Substitutions in a minibinder against a beta-xylosidase C-terminal Concanavalin A-like domain from Flavobacteriales

Target sequence: MTPPDSDEFNSPKLGLQWQWHANYQVYWGMPTSMGYYTMFCRPMPEKAVNLFDVPNILAQKFPANEFTATAKMTFNARFDGESVGLVVLGLDYSTLKVKQEKGELFISQVNCKNADKKGVETESKAVKLASNSFYLQVKVKDGGICSFFYSLDGEKFQSLGEDFKSREGKWIGAKLGITALREGKINDAGSVNIDWFRFNK

Starting binder sequence, 81 residues: SLKEIFEASDLARKILHNYTDLKILILPILDMMAWGVIDEEFLETVEMFKEKKKEVKKDDLAAQELVKRVEKLIEEAIRAQ

The predicted pose of the binder on its target:
């Protein structure tokens, strides 16, 4: 029996479709009995310059050649520089990222080319979010062309940034991932609660 | 009981701000107990909790009491297997 691609996070264990970018550590995230999965914002490794070397990315393979993936999230940031993102991850990647700055949340698209060769991230203009509950969405079309959208109500989605051509990873095809990061050294952590992760089409 | 587990979880979220790693260990332990899941991952997490609880300052009576409460719940959950 094939594991499902979507996840409602109503189980004490992550579904088999999920894999961490590195060997799991309990400090990265946990299932909850409240019907969501919690990820904790962790600092990037000291020498990391982009997501290539970030270990706490919760990811899964593309389920099809064309699809829409949507994640419903509540982001409880505690410090500026904390972020959560939906990433199309490969040797090039693009992240739809929500970050706290000056006590407010902003959403942007963050792109990186040649992540395995210390590629530098570039960021779109940020848009202020009026709520810490939101929906992040990626649509993947023919040829691995990705478009990014967000919504505060789950019904009206707004596009953000530019189209991104997905690229394979070093040992595997492109993946969809969820990131939870902070800037600086850890002394406390904000978190994101992921209510569900759903595929359509 | 589930009531005691949820009360400990709420308390951990409120008082363990200065012990983030301990909080991050306690929360999943409590949720696994709420699900009734006592497996290898649970036991490994409990071992990490036993090490991290040593960071709680002796004069932090609220955090010390919470740790004792969590330990009691863990013992009860394991015994019930």
């Amino acid at each position: 029996m094939t594991p499902p691609d979507s996840d409602e996070f109503n189980s004490p264990k992550l579904g088999l479709q999920w894999q961490w970018h590195a060997n799991y550590q309990v400090y990265w995230g946990m299932p909850t009995s409240m019907g969501y999965y919690t990820m904790f914002c962790r600092p990037m490794p000291e020498k990391a310059v982009n997501l290539f070397d970030v270990p706490n990315i919760l990811a899964q393979k593309f389920p099809a050649n064309e699809f829409t993936a949507t994640a419903k999230m509540t982001f409880n940031a505690r410090f500026d520089g904390e972020s959560v993102g939906l990433v199309v991850l490969g040797l090039d990647y693009s992240t739809l990222k929500v970050k706290q700055e000056k006590g407010e949340l902003f959403i942007s698209q963050v792109n990186c080319k040649n992540a395995d060769k210390k590629g530098v991230e570039t960021e779109s203009k940020a848009v202020k979010l009026a709520s810490n509950s939101f929906y992040l969405q990626v649509k993947v079309k023919d040829g691995g062309i990705c478009s990014f959208f967000y919504s505060l109500d789950g019904e009206k989605f707004q596009s953000l940034g530019e189209d991104f051509k997905s690229r394979e990873g070093k040992w595997i095809g492109a993946k969809l991932g969820i990131t939870a990061l902070r800037e600086g050294k850890i002394n406390d952590a904000g978190s994101v609660n992921i209510d569900w992760f759903r595929f359509n089409k | 009981s589930l009531k005691e587990i949820f009360e400990a979880s709420d308390l951990a979220r409120k008082i363990l701000h200065n012990y983030t790693d301990l909080k991050i260990l306690i929360l999943p332990i409590l949720d696994m107990m709420a699900w009734g899941v006592i497996d290898e991952e649970f036991l490994e997490t409990v071992e990490m909790f036993k090490e991290k609880k040593k960071e709680v300052k002796k004069d932090d009576l609220a955090a010390q009491e919470l740790v004792k409460r969590v330990e009691k719940l863990i013992e009860e959950a394991i015994r019930a297997q």

The site on the target consists mostly of loops, which contribute Asn10, Ser11, Pro12, Tyr24, Ser33, Met34, Arg42, Arg78 and the stretch from Ile186 to Ala189. Strands supply Met30, Pro31, Thr32, Phe40 and Arg182, while Val26 and Tyr27 are helical. All structures and binding outcomes here are computed predictions, not experimental measurements. The starting binder cannot be placed on the target with confidence.

1. Lys52Glu, in the binder's third helix, is predicted to bind worse than the starting design. The substitution reverses a charge, but neither sequence has a reliable placement on the target, so there are no contacts to explain the decline. Lys52 is kept.

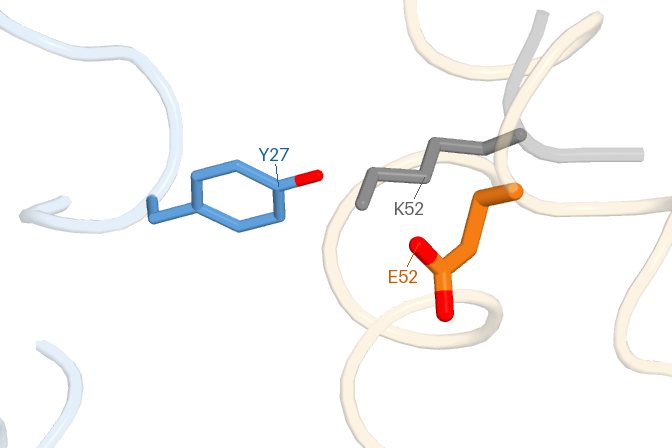
Lys52Glu and target Tyr27, with the old side chain in gray, the new one in orange and target residues in blue, as in all close-ups. Only one of the repeated predictions is pictured each time, with dashes for its possible hydrogen bonds; only those that persist from model to model count as bonds in the text.

2. With Asp31Asn, in the second helix, the binder ranks far above the starting design in predicted binding. A well-defined complex appears, in which binder Asn31 lies against target Met30 and hydrogen-bonds to the backbone of target Pro31. A proline backbone offers only its carbonyl oxygen, so the likely advantage is that an amide can donate a hydrogen bond where a carboxylate cannot. This mutant becomes the best design so far.

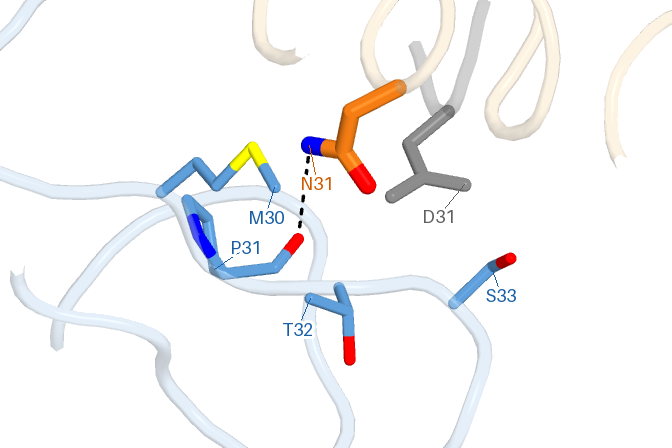
Asp31Asn with target Met30, Pro31, Thr32 and Ser33.

3. With Asn31Val and Trp35Leu installed in the second helix, the binder is expected to be far inferior to the best design so far. Beforehand, binder Trp35 rests on target Ser11, Pro12, Thr32 and Ser33 and, like Asn31, hydrogen-bonds to the target Pro31 backbone. The mutant has no dependable pose. Neither new side chain can donate a hydrogen bond, and leucine covers less surface than tryptophan, but the loss cannot be divided between the substitutions. Both are discarded.

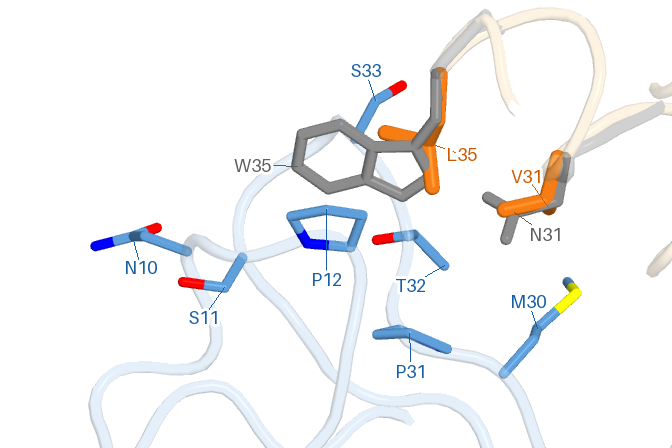
Trp35Leu and Asn31Val, laid onto the earlier design's pose, with target Asn10 to Pro12 and Met30 to Ser33.

4. Versus the best design so far, the Phe6Tyr mutant is predicted to be an about equally good binder. The ring, on the binder's first helix, leans on target Met34 in both versions, and tyrosine adds a hydrogen bond to target Ser33. That bond may merely replace one to water, which would account for the lack of gain. Phe6 stays.

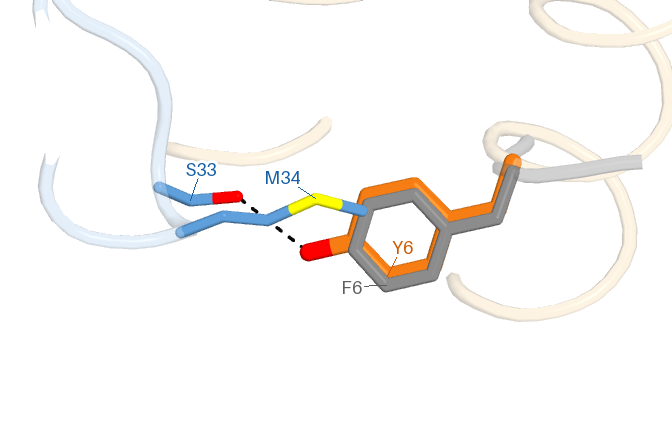
Phe6Tyr with target Ser33 and Met34.

5. According to the prediction, the Glu41Asp mutant binds worse than the best design so far. Glu41, in the binder's third helix, only grazes target Lys13, Tyr24 and Val26, and the shorter aspartate makes no lasting contact. Binder Phe6 also loses its packing on target Met34, and binder Leu27 on target Met30. The cost may therefore involve a small shift of the whole binder as well as reduced reach. Glu41 is retained.

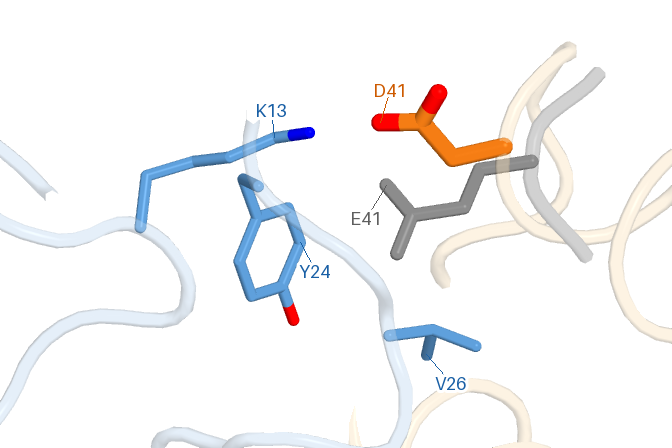
Glu41Asp with target Lys13, Tyr24 and Val26.

6. With Ile24Arg, the binder falls far below the best design so far in predicted binding. Ile24, in the binder's second helix, sits against the rings of target Tyr27 and Phe40, whereas the mutant cannot be docked with confidence. A long, charged side chain probably suits this aromatic patch poorly compared with a compact hydrophobic one. The substitution is dropped.

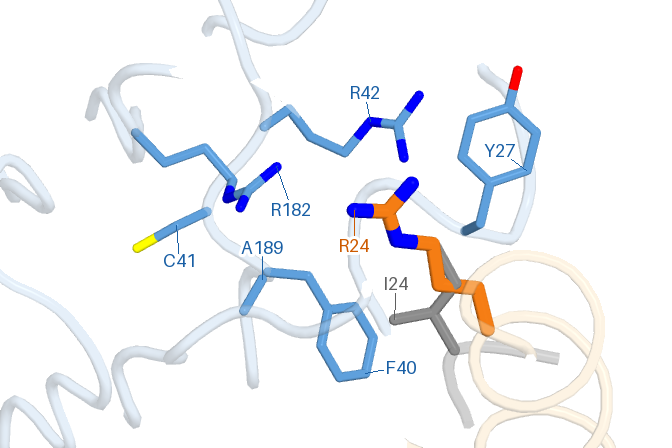
Ile24Arg with target Tyr27, Phe40, Arg42 and Arg182.

7. With Trp35Tyr installed, the binder is predicted to be much inferior to the best design so far. The complex becomes uncertain once the binder's tryptophan no longer spans target Ser11, Pro12, Thr32 and Ser33. Tyrosine is also aromatic and can donate a hydrogen bond, but its ring is smaller and its donor lies elsewhere. The indole's particular shape seems to let it cover this surface while reaching the target Pro31 backbone. Trp35 remains.

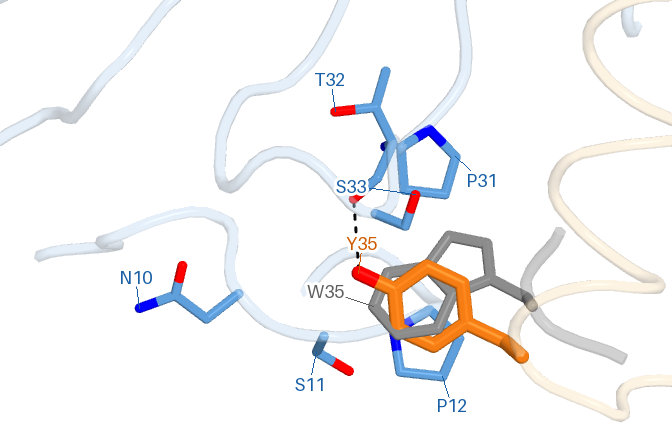
Trp35Tyr with target Asn10, Ser11, Pro12, Pro31, Thr32 and Ser33.

8. Versus the best design so far, the Thr20Asp mutant is predicted to be the stronger binder. Thr20, at the start of the binder's second helix, lies along target Asn187, Asp188 and Ala189. Aspartate keeps that packing and forms salt bridges with target Arg42 and Arg182. It also hydrogen-bonds to the backbone of target Ala189, and its own backbone bonds to that of target Asn187. The gain plausibly comes from a short acid that meets the arginines while staying close to the loop. Asp20 is carried forward with Asn31.

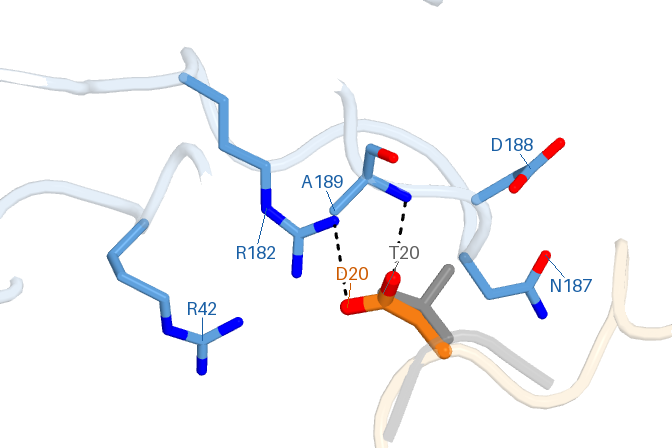
Thr20Asp with target Arg42, Arg182, Asn187, Asp188 and Ala189.

9. The prediction has the His17Asn mutant binding less well than the best design so far. From the loop between the binder's first and second helices, His17 hydrogen-bonds to target Arg78 and Asp188 and also packs against Asp188. Asparagine keeps only the bond to Arg78, which suggests that the larger imidazole is needed to engage both partners. His17 is kept.

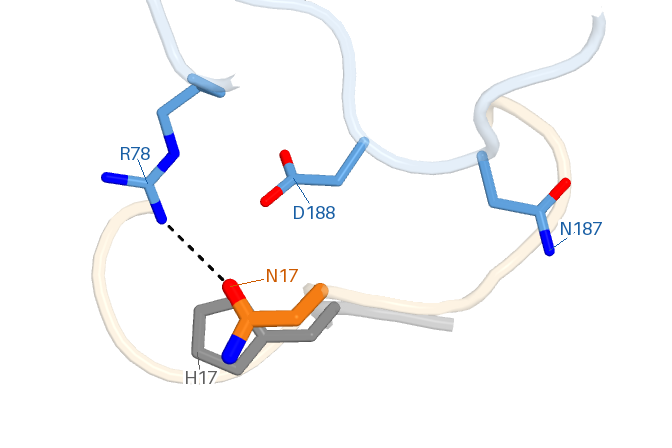
His17Asn with target Arg78, Asn187 and Asp188.

10. With Asp20Glu and Asp39Ser together, the binder likely ranks far below the best design so far in computed binding. No reliable pose remains. Binder Asp20 had paired with target Arg42 and Arg182, and binder Asp39, in the loop after the second helix, with target Lys13. Glutamate may be too long for the close fit at position 20, and serine removes the charge at 39, so either could be responsible. Neither is adopted.

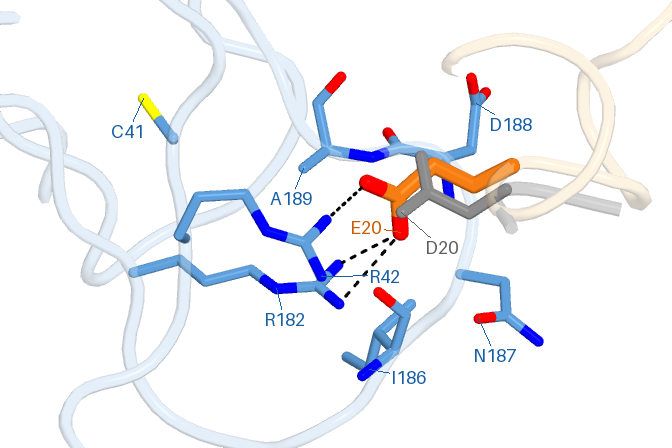
Asp20Glu with target Arg42, Arg182 and Ile186 to Ala189.

11. With Leu27Met installed in the second helix, the binder is expected to be inferior to the best design so far. Leucine touches both Met30 and Phe40 of the target, but methionine touches only Met30. Farther away, binder Trp35 loses contact with target Asn10, and binder Glu41 loses a salt bridge to target Lys13. Branched leucine apparently fills this space better than a flexible, unbranched chain, and it is retained.

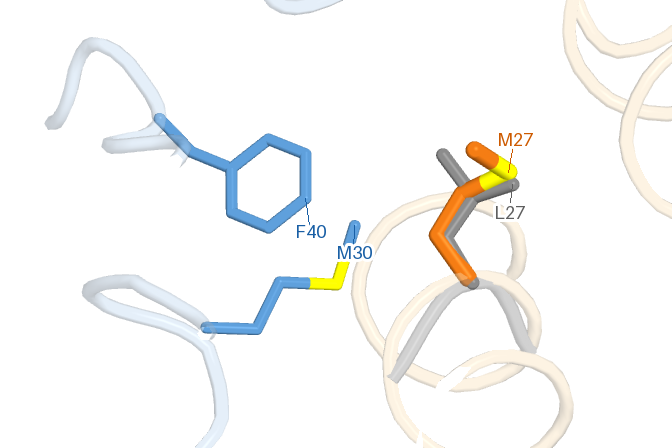
Leu27Met with target Met30 and Phe40.

12. Versus the best design so far, the mutant carrying Ile24Glu and Asp39Trp is predicted to be a much weaker binder. Its placement is uncertain. A charge replaces the binder isoleucine that lay on target Tyr27 and Phe40, and a bulky neutral ring replaces the partner of target Lys13. The result agrees with a hydrophobic preference at position 24, although the pairing prevents a separate verdict on either substitution. Both are set aside.

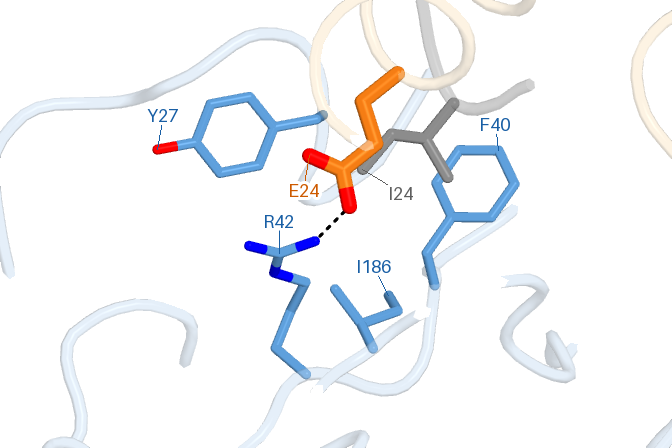
Ile24Glu with target Tyr27, Phe40, Arg42 and Ile186.

13. According to the prediction, the Asp39Arg mutant binds far worse than the best design so far. The binder's salt bridge to target Lys13 is no longer possible, and the complex cannot be modelled with confidence. Losing the acid is a plausible cause, shared with the serine and tryptophan mutants, and arginine may add repulsion from the lysine. Asp39 stays.

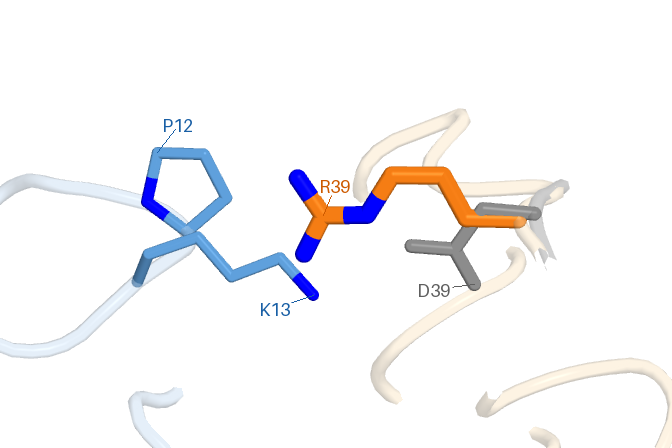
Asp39Arg, laid onto the earlier design's pose, with target Pro12 and Lys13.

14. With Phe6Trp in the first helix and Met32Ile in the second, the binder ranks far below the best design so far in predicted binding. Before the change, binder Phe6 only brushes target Ser33 and Met34, and binder Met32 only brushes target Val26, yet the mutant lacks a trustworthy pose. Such light contacts do not explain so large a loss. The bigger ring or the beta-branched side chain might disturb the binder's own packing. Neither substitution is kept.

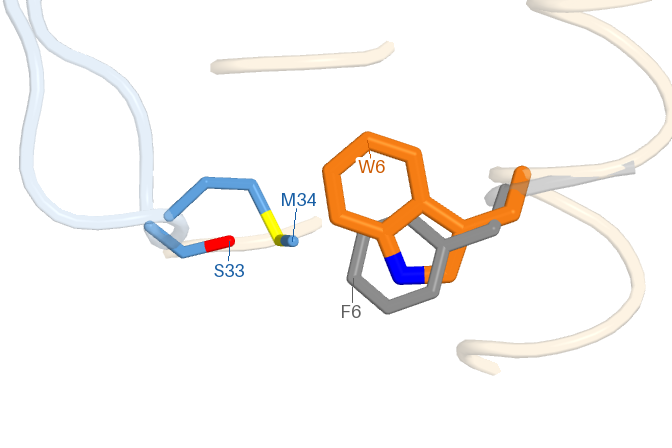
Phe6Trp with target Ser33 and Met34.

15. With Asp20Arg installed, the binder is predicted to be inferior to the best design so far. The salt bridges give way to a positive charge close to target Arg42 and Arg182. Binder Trp35 also loses contact with target Asn10, and binder Glu41 its hydrogen bond to target Tyr24. Arg20 still packs along target Asn187 to Ala189 and bonds to Asn187 through its backbone, which may be why the pose survives the likely repulsion. Asp20 is retained.

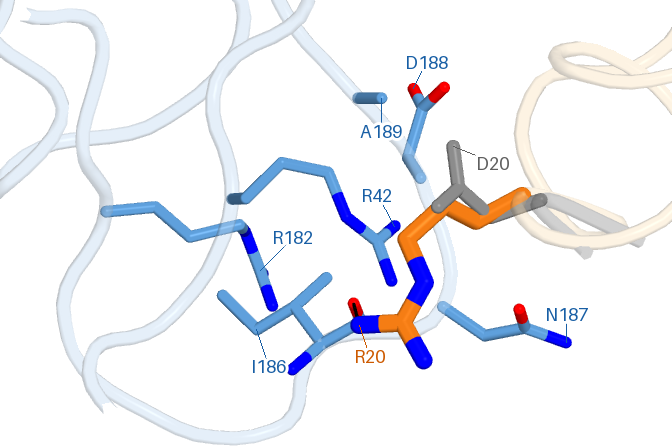
Asp20Arg with target Arg42, Arg182 and Ile186 to Ala189.

16. Versus the best design so far, the Asn31Asp mutant, which restores the starting residue, is predicted to be by far the weaker binder. Binder Asn31 here lies on target Met30 and hydrogen-bonds to the backbone at target Pro31 and Ser33. With aspartate the pose is again undefined, even though binder Asp20 is present. This supports the inference that the position needs a neutral hydrogen-bond donor, and Asn31 remains.

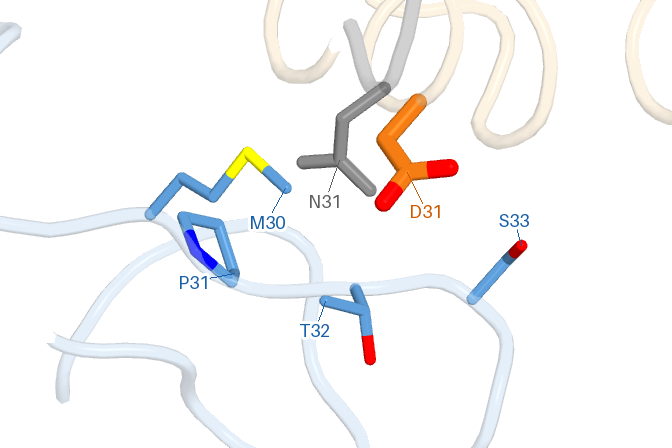
Asn31Asp with target Met30, Pro31, Thr32 and Ser33.

17. According to the prediction, the mutant with Asp39Asn and Glu41Asp binds far worse than the best design so far. Both original binder acids form salt bridges with target Lys13, and Glu41 also hydrogen-bonds to target Tyr24, but neither replacement holds a steady contact. Target Arg42 exchanges binder Asp20 for binder Asp21, and binder Trp35 loses target Asn10. Neutralizing one acid and shortening the other probably releases this edge of the interface. Glu41Asp was unfavorable alone in an earlier background, so Asp39Asn cannot take all the blame. Both are rejected.

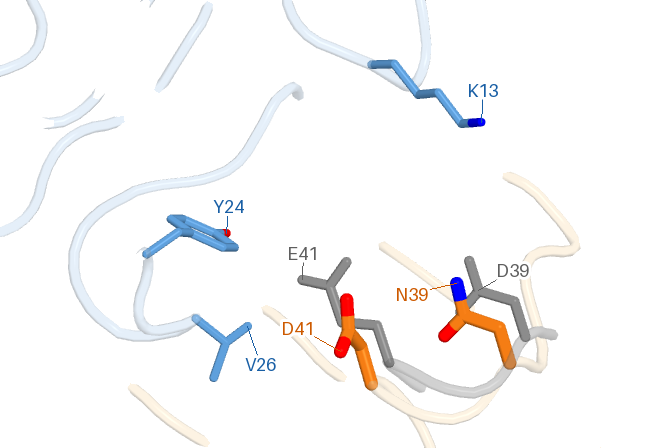
Glu41Asp and Asp39Asn with target Lys13, Tyr24 and Val26.

18. With Pro28Val and Ala34Ser, both in the second helix, the binder ranks far above the best design so far in predicted binding. Binder Pro28 touched target Val26, Met30 and Phe40, whereas valine touches only Met30. Binder Ala34 scarcely reached target Ser33, to which serine now hydrogen-bonds. The helix appears to settle differently: binder Asp21 and Leu25 gain packing on target Tyr27, and Asp21 pairs with target Arg42. In exchange, binder Leu27, Glu41 and Thr45 lose contacts with target Met30, Tyr24 and Val26, respectively. Replacing proline restores a backbone NH and may regularize the helix, but its effect cannot be separated from that of the serine. Both substitutions are kept.

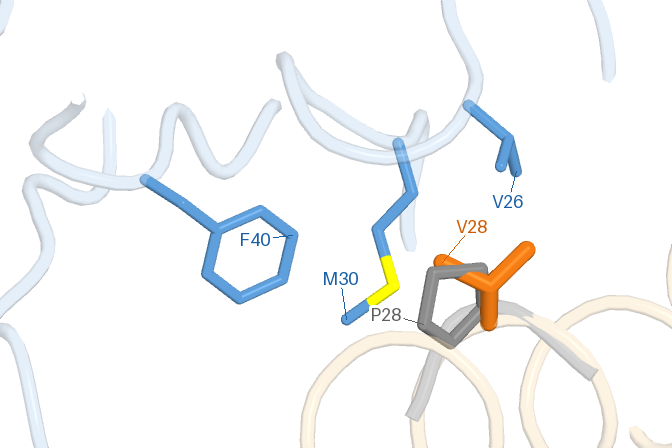
Pro28Val with target Val26, Met30 and Phe40.

Mutant 18 is the best design overall, combining Thr20Asp, Pro28Val, Asp31Asn and Ala34Ser. It is predicted to bind far better than the starting design, and its interface is modelled with confidence.

Final binder sequence: SLKEIFEASDLARKILHNYDDLKILILVILNMMSWGVIDEEFLETVEMFKEKKKEVKKDDLAAQELVKRVEKLIEEAIRAQ

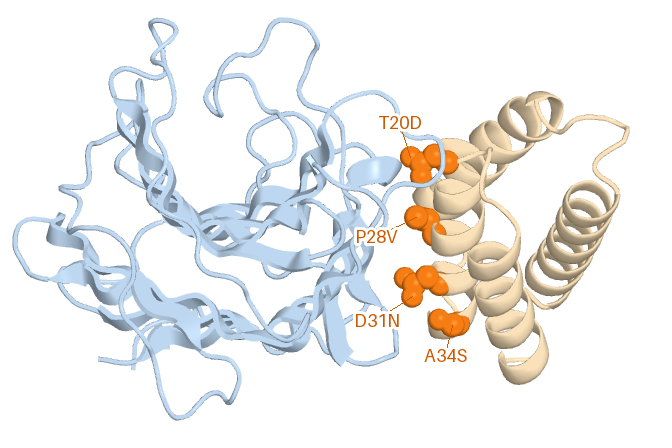
The whole final complex, with the target in pale blue, the binder in pale orange and the side chains that differ from the start as orange spheres.

The predictions favor a binder whose second helix carries most of the interface. At its start, the preferred residue is a short acid, Asp20, facing target Arg42 and Arg182, with Asp21 also pairing with Arg42. Nearby, binder His17 links target Arg78 and Asp188, binder Lys23 pairs with Asp188 despite lying close to Arg78, and the backbones of binder Tyr19 and Asp20 bond to target Asn187.

The middle of the helix presents aliphatic side chains: Ile24 to target Tyr27 and Phe40, Leu25 to Tyr27, and Val28 to Met30. Binder Met48 adds packing on target Val26 and Tyr27. Toward the end of the helix, the models favor the neutral amide of Asn31 and the indole of Trp35, both bonded to the target Pro31 backbone. Ser34, bonded to target Ser33, is favored in combination with Val28. Binder position 6, against target Met34, accepts phenylalanine or tyrosine.

The predictions argue most strongly against aspartate at binder position 31, a smaller ring at 35, and arginine at 24 or 39. They also disfavor a positive charge at 20, asparagine at 17, methionine at 27 and a shortened acid at 41. Leu27, Asp39 and Glu41 were preferred in earlier backgrounds but are not among the final design's main contacts, so the case for keeping them there is less certain.